# Minibinder changes against a jacalin-type lectin domain

The target is a jacalin-type lectin domain-containing protein from Apioideae.

Target sequence: MIKVGAIWCNGTGWDHRGKTDIAQIFISRCEKRINFMQFVYCEDGGNKLVLSEKIGGDGDSGSLWLDSVTFDYPSEYITRVSGKYENIYSTKYLRSITFDTNRGRYGPFEAAPAKDSLEDTEFRYEVGRSKFGGFFGAFTSTGINSIGIYVKPLEKLVITPVKEE

Starting binder, the first template: MDLSAQFERVFRNIVAGFRLSPARRRRLLRAGEDYLRRNPHRRFRSASEVLETSIEILAASGLDFAVRR

Co-folded model of the target and the binder:
Amino acid sequence: MIKVGAIWCNGTGWDHRGKTDIAQIFISRCEKRINFMQFVYCEDGGNKLVLSEKIGGDGDSGSLWLDSVTFDYPSEYITRVSGKYENIYSTKYLRSITFDTNRGRYGPFEAAPAKDSLEDTEFRYEVGRSKFGGFFGAFTSTGINSIGIYVKPLEKLVITPVKEE
Amino acid sequence: MDLSAQFERVFRNIVAGFRLSPARRRRLLRAGEDYLRRNPHRRFRSASEVLETSIEILAASGLDFAVRR
Repeated sequence: MIKVGAIWCNGTGWDHRGKTDIAQIFISRCEKRINFMQFVYCEDGGNKLVLSEKIGGDGDSGSLWLDSVTFDYPSEYITRVSGKYENIYSTKYLRSITFDTNRGRYGPFEAAPAKDSLEDTEFRYEVGRSKFGGFFGAFTSTGINSIGIYVKPLEKLVITPVKEE
Repeated sequence: MDLSAQFERVFRNIVAGFRLSPARRRRLLRAGEDYLRRNPHRRFRSASEVLETSIEILAASGLDFAVRR
């Protein structure tokens, strides 16, 4: 599998390599920030659902938005993940995320720009002709510092190298 | 923002993620409603608490739903 996205950040690293069977994604946000994401994965051929660990923090109490995405697994799958990081005091925090699938688009799920925010850094991860291979990234109790995806290239013809001198 | 209204929305959305018969879906939705009726002063302090409570109610209602730590 190939990693797509910048993963160099302070915080707790997380890695859901190979967790491709997503039933739902929950996104907590407040006015200022995306607080956390949490995934519901399908296991045992869809007979079992598993709630992942929380990716991020709780944010400010009492002012909370919890969005959800429900996929028609297994026929609905991710084809693109895109969004924005806001830059605050040399630190990046996820401010916007959008999921595209073979069936549609979910999002953007985004916080309002902070008053003192610098220019956003945009990202767009295309699955292309590959297959979605799972999420990874880093977070703190303040929010999500990075998110990336794995892609699994389509089965390639194994081309035996022609010997040359 | 009223977190109890968010609880009802989140709970309904979680139930929608399962492939259930209409009768079982209705039964699970009633379990969420019953929880609120039994806990009329419940205050949710965070989105995590709403989500975890929803999962607990569903697991107690017989869904095979695990929490990964």

All structures and effects described here are model-based predictions, and none has been tested experimentally.

## The binder's strand and its neighbours

Under the D64A change, interaction with the target is predicted to be essentially unaffected. Binder D64, in the loop before the strand, rests against target K48 and pairs its backbone with target L49. Alanine gives up the K48 contact but keeps the pairing, suggesting that the main chain matters more here. The template is unchanged.

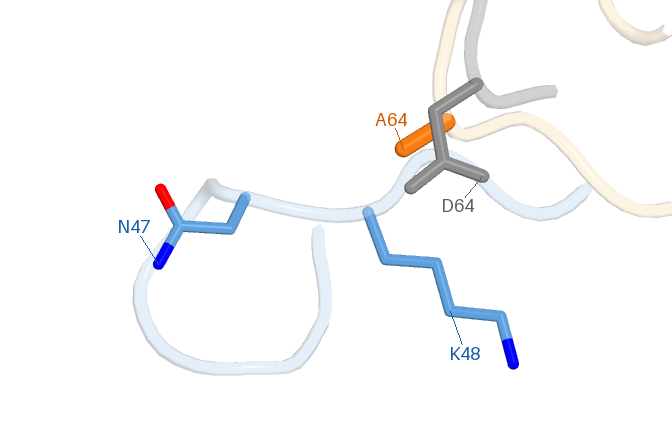
Binder D64A beside target N47 and K48, with the old side chain in gray, the new one in orange and target residues in blue. In every panel, a dashed line is a polar contact in that particular model; a bond that most other predictions lack is treated as absent in the text.

One would expect the N13H+A47K+F65K candidate to bind more weakly than the template. In the template, binder N13 hydrogen-bonds to target Q24 and S68, A47 sits against target F36 and L66, and F65 covers target V40, L49 and V50. The candidate has no reliable placement on the target. Putting charged lysines on two hydrophobic patches is a plausible cause, though no change is isolated. It is set aside.

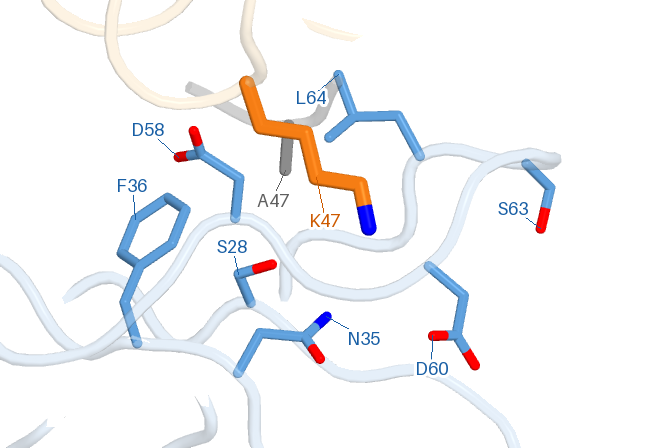
Binder A47K near target F36, D58 and L64.

The N13Q+R45F candidate is predicted to keep about the template's affinity. In the first helix, glutamine retains the hydrogen bonds to target Q24 and S68 and also leans on S68, so a longer amide seems to fit. Binder loop position 45 only grazes target L64 with either side chain. Neither change is kept.

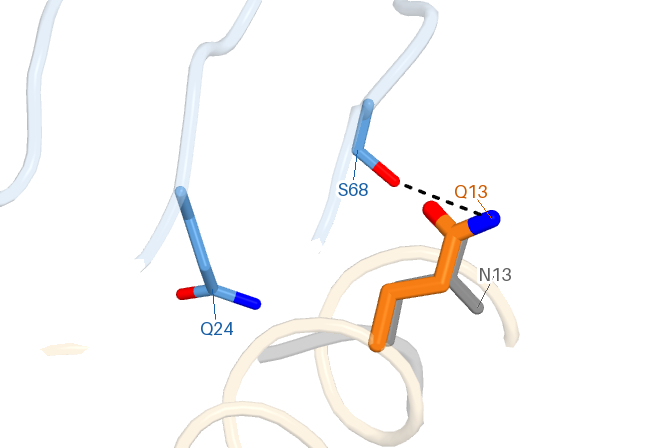
Binder N13Q with target Q24 and S68.

With I14Y+A66V, the modelled interaction is strongly disfavoured. Binder I14 ordinarily packs against target F26, while A66 in the strand pairs with the backbone of target L49 and L51. Both replacements are bulkier and may crowd the interface, but without a dependable bound structure this remains a guess. The template stands.

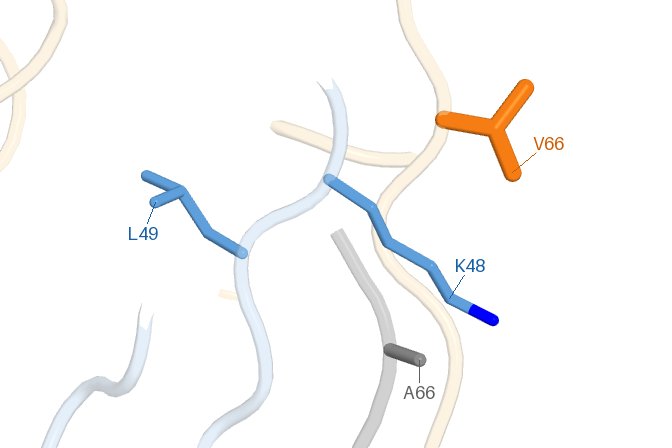
Binder A66V beside target K48 and L49, with the candidate laid onto the template's pose.

## The first helix and target residues 64 to 68

One would expect L3S+N13H+V67I to bind much more tightly than the template. Binder H13 keeps the hydrogen bond to target S68, loses the one to Q24, and now packs against W65 and bonds to the backbone of L66. Its ring offers both a flat surface and polar atoms, which may suit this mixed patch. In the binder's strand, I67 reaches target L51, which valine scarcely met, whereas S3 gives up most of leucine's contact with target L64.

Other contacts shift too: binder V10 moves from target L66 to W65, G17 gains a backbone hydrogen bond to target Q24, and R9 and S48 each lose a hydrogen bond. Credit cannot be divided among the changes, and all three enter the template.

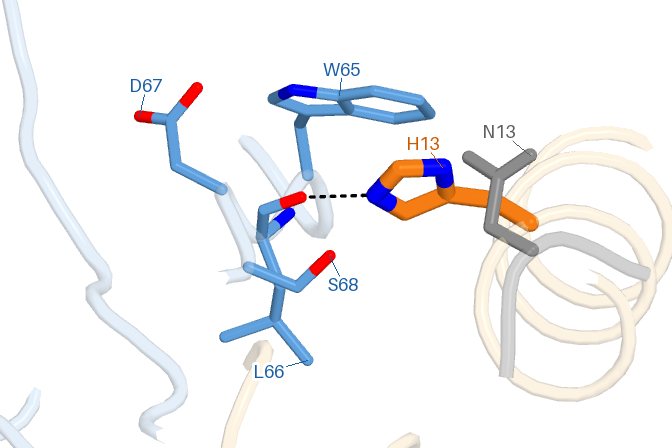
Binder N13H with target W65, L66 and S68, with the old binder laid onto the new pose.

The H13F+R19Y candidate loses much of its predicted affinity. Phenylalanine lies against target S68 and makes a main-chain bond to Q24, but its ring cannot reproduce histidine's hydrogen bonds to S68 and L66. In the following binder loop, Y19 replaces the salt bridge to target D72 with a hydrogen bond. Either change could be responsible, and both are dropped.

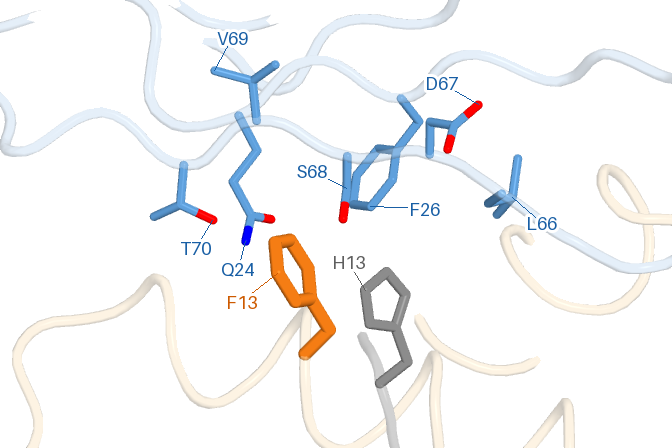
Binder H13F among target Q24, F26, L66 and S68.

Under Q6Y, the predicted interaction is strongly disfavoured. Binder Q6 simply rests on target L64, while tyrosine packs against both L64 and W65 and hydrogen-bonds to their backbones. However, binder H13 loses its packing on target W65 and its bond to L66. The large ring may displace the helix, although the contacts alone do not account for so large a loss. Q6 stays.

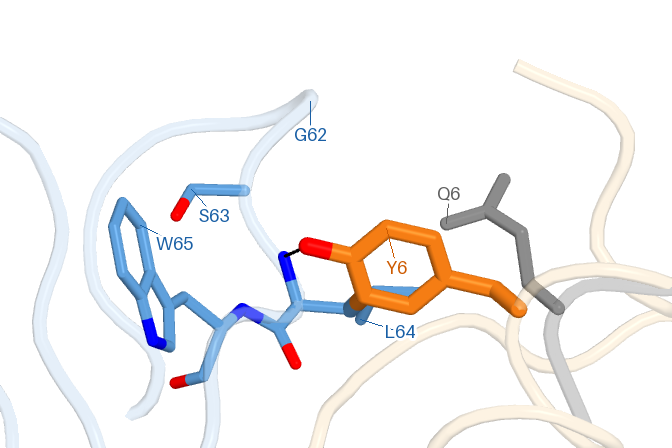
Binder Q6Y against target L64 and W65.

## The strand, its flanks and the loop facing target D72

One would expect I55V+R68A to bind more tightly than the template. Binder R68, just past the strand, lies close to the like-charged target K19. Alanine removes that charge while keeping the backbone pairing with target L51 and the contact with S52. In the third helix, V55 packs on target L51 as isoleucine did. Binder H13 trades its contacts with target W65 and L66 for a backbone bond to Q24. Relief of repulsion is a reasonable explanation, though R68A is not tested alone. Both changes are carried forward.

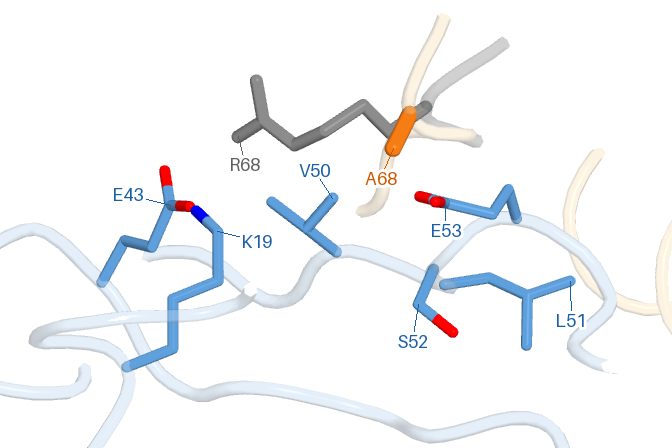
Binder R68A near target K19, E43, L51 and S52.

The R19M+F65I candidate loses predicted affinity. Binder R19 forms a salt bridge with target D72 and a hydrogen bond to the backbone of Y73, whereas methionine finds no stable partner. In the strand, I65 retains target L49 but no longer reaches V40 or V50. Both polar contacts and hydrophobic coverage are lost, and the candidate is discarded.

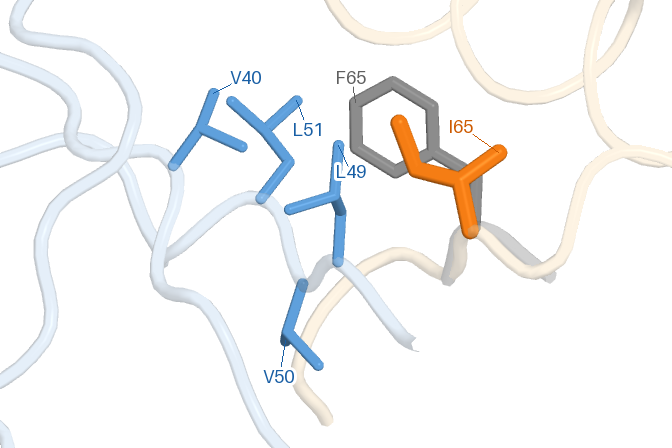
Binder F65I over target V40, L49 and V50.

With R19Q alone, the modelled interaction is largely unaffected. Glutamine loses the salt bridge and the bond to target Y73, yet still hydrogen-bonds to target D72. A positive charge therefore appears dispensable here. The template retains R19.

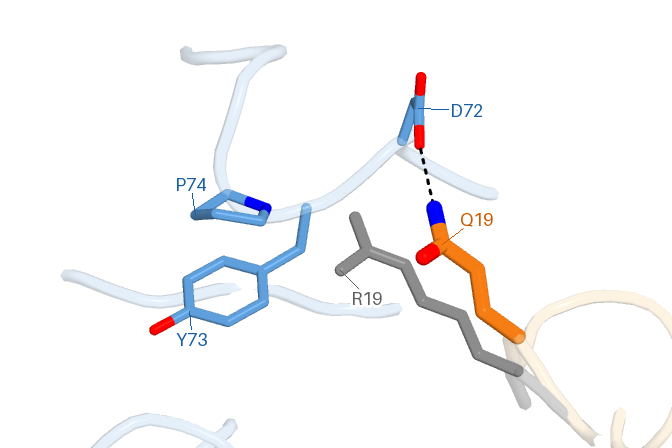
Binder R19Q beside target D72, Y73 and P74.

## The helical face and the adjoining strand

One would expect Q6N+V10G to bind about as tightly as the template. Binder N6 still touches target L64 but lacks the hydrogen bond to its backbone that Q6 makes in this template. G10 loses valine's packing on target L66. These first-helix contacts seem to contribute little, even though glycine also tends to destabilize helices. Neither change is adopted.

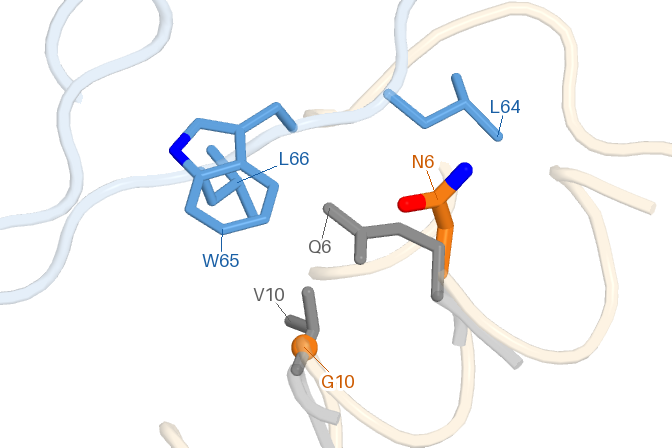
Binder Q6N+V10G opposite target L64, W65 and L66.

The R9A+A66V candidate loses computed affinity. Binder R9 lies along target W65 and hydrogen-bonds to the backbone of L66, while alanine only brushes W65. V66 preserves the strand pairing and adds contact with target K48 and V50, without a net benefit. Both candidates containing A66V fare worse, but each has a second change, so valine's role is unresolved. The template stands.

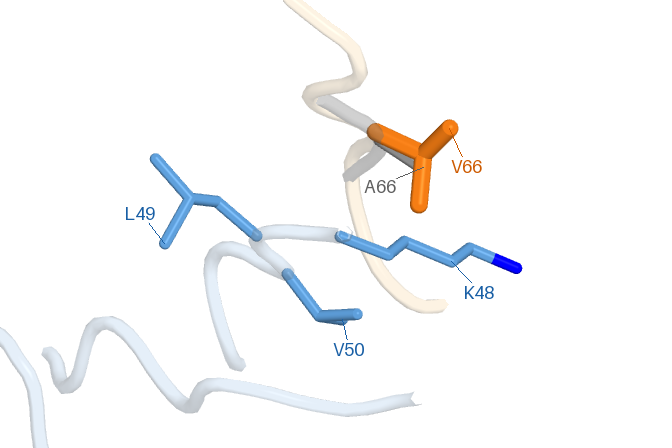
Binder A66V with target K48, L49 and V50.

Under L51S+E52D+I67Y, the predicted interaction is strongly disfavoured. The binder's L51, in the third helix, packs against target F26, Q38 and L66, whereas serine offers only a hydrogen bond to Q38. Binder D52 gains a salt bridge to target K54 and Y67 gains packing on target L51, while binder S48 loses its bond to target Q38. The likeliest inference is that the new contacts cannot make up for an emptied hydrophobic site. None of the changes is kept.

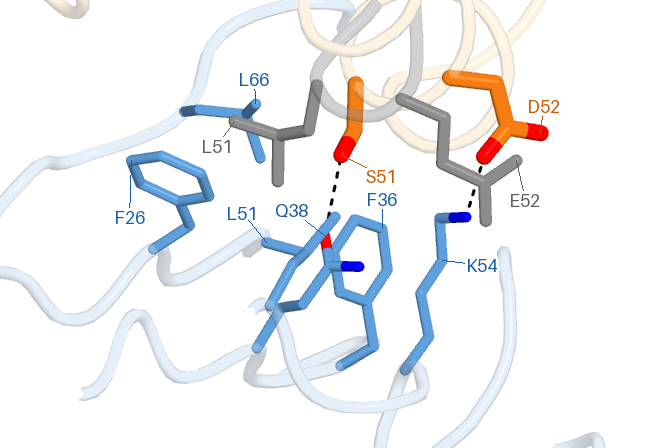
Binder L51S+E52D among target F26, Q38, K54 and L66.

One would expect I14V to bind more tightly than the template. Both residues pack against target F26, so the contacts do not explain the gain. A slightly smaller side chain may let the first helix sit more comfortably, which would also fit the poor result of the candidate containing I14Y. V14 joins the template.

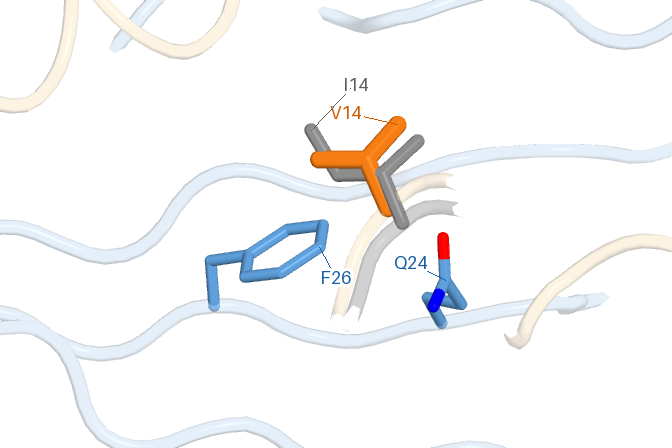
Binder I14V beside target Q24 and F26.

## The hydrophobic patches at target L49 and L64

The V50F+F65M candidate roughly keeps its predicted affinity. Binder F50, in the third helix, packs on target L64 as valine did, while binder F44 loses its contact there. M65 still reaches target V40 and L49, though not V50, suggesting that a long, flexible hydrophobic chain can substitute for the ring. The template is unchanged.

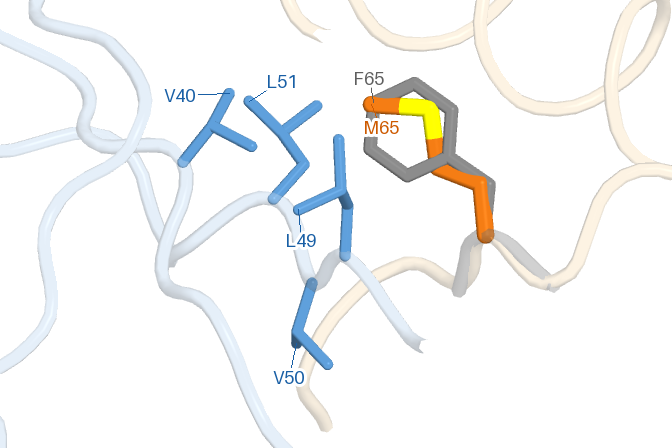
Binder F65M over target V40, L49 and V50.

With F18L+F65V, the modelled interaction is disfavoured. Both binder phenylalanines pack against target L49 in the template. L18 hardly reaches it, and V65 keeps L49 but loses target V40 and V50. Binder H13 also loses its hydrogen bond to target S68. As with F65I, a shorter, branched residue seems to leave the patch poorly covered, though neither change is isolated. Both are dropped.

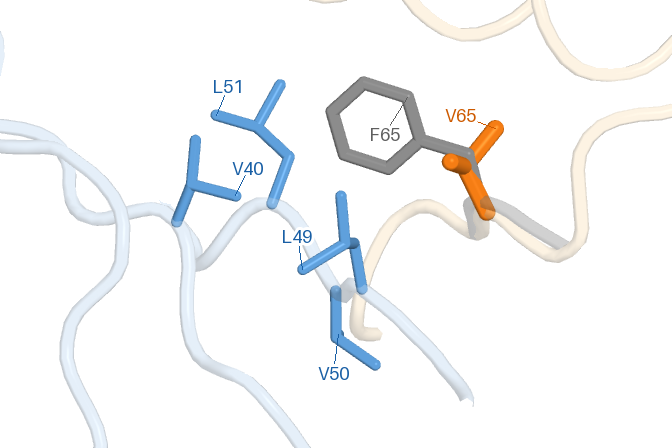
Binder F65V over target V40, L49 and V50.

## What the predictions favour

The best design carries L3S+N13H+I14V+I55V+V67I+R68A. It has a confidently modelled interface and is predicted to bind much more tightly than the starting binder.

Final binder: MDSSAQFERVFRHVVAGFRLSPARRRRLLRAGEDYLRRNPHRRFRSASEVLETSVEILAASGLDFAIAR

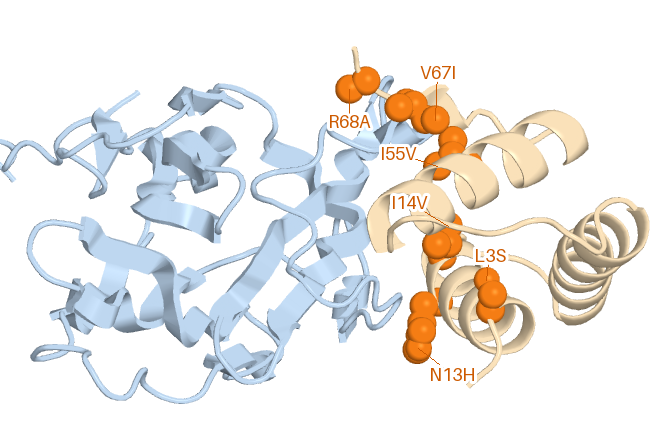
The final complex, with the target in pale blue, the binder in pale orange and side chains that differ from the start as orange spheres.

The predictions favour a binder whose residues 64, 66 and 68 pair through their backbones with target L49 and L51. Alanine suffices at each, and a positive charge at 68, near target K19, seems best avoided. Binder position 65 appears to need a hydrophobic side chain long enough to span target V40 and L49, such as phenylalanine or methionine, with F18 also covering L49.

Around target F26, F36 and L66, the favoured binder residues are nonpolar and modest in size: valine at 14, alanine at 47 and leucine at 51. Position 13 suits a side chain that can hydrogen-bond to target S68, with histidine in the best design, and position 19 suits arginine or glutamine facing target D72.

The clearest single change to avoid is tyrosine at binder position 6. Evidence from combined changes also argues against lysine at 47 or 65, serine at 51, aromatic residues at 14 or 19, phenylalanine at 13, and short branched residues at 65.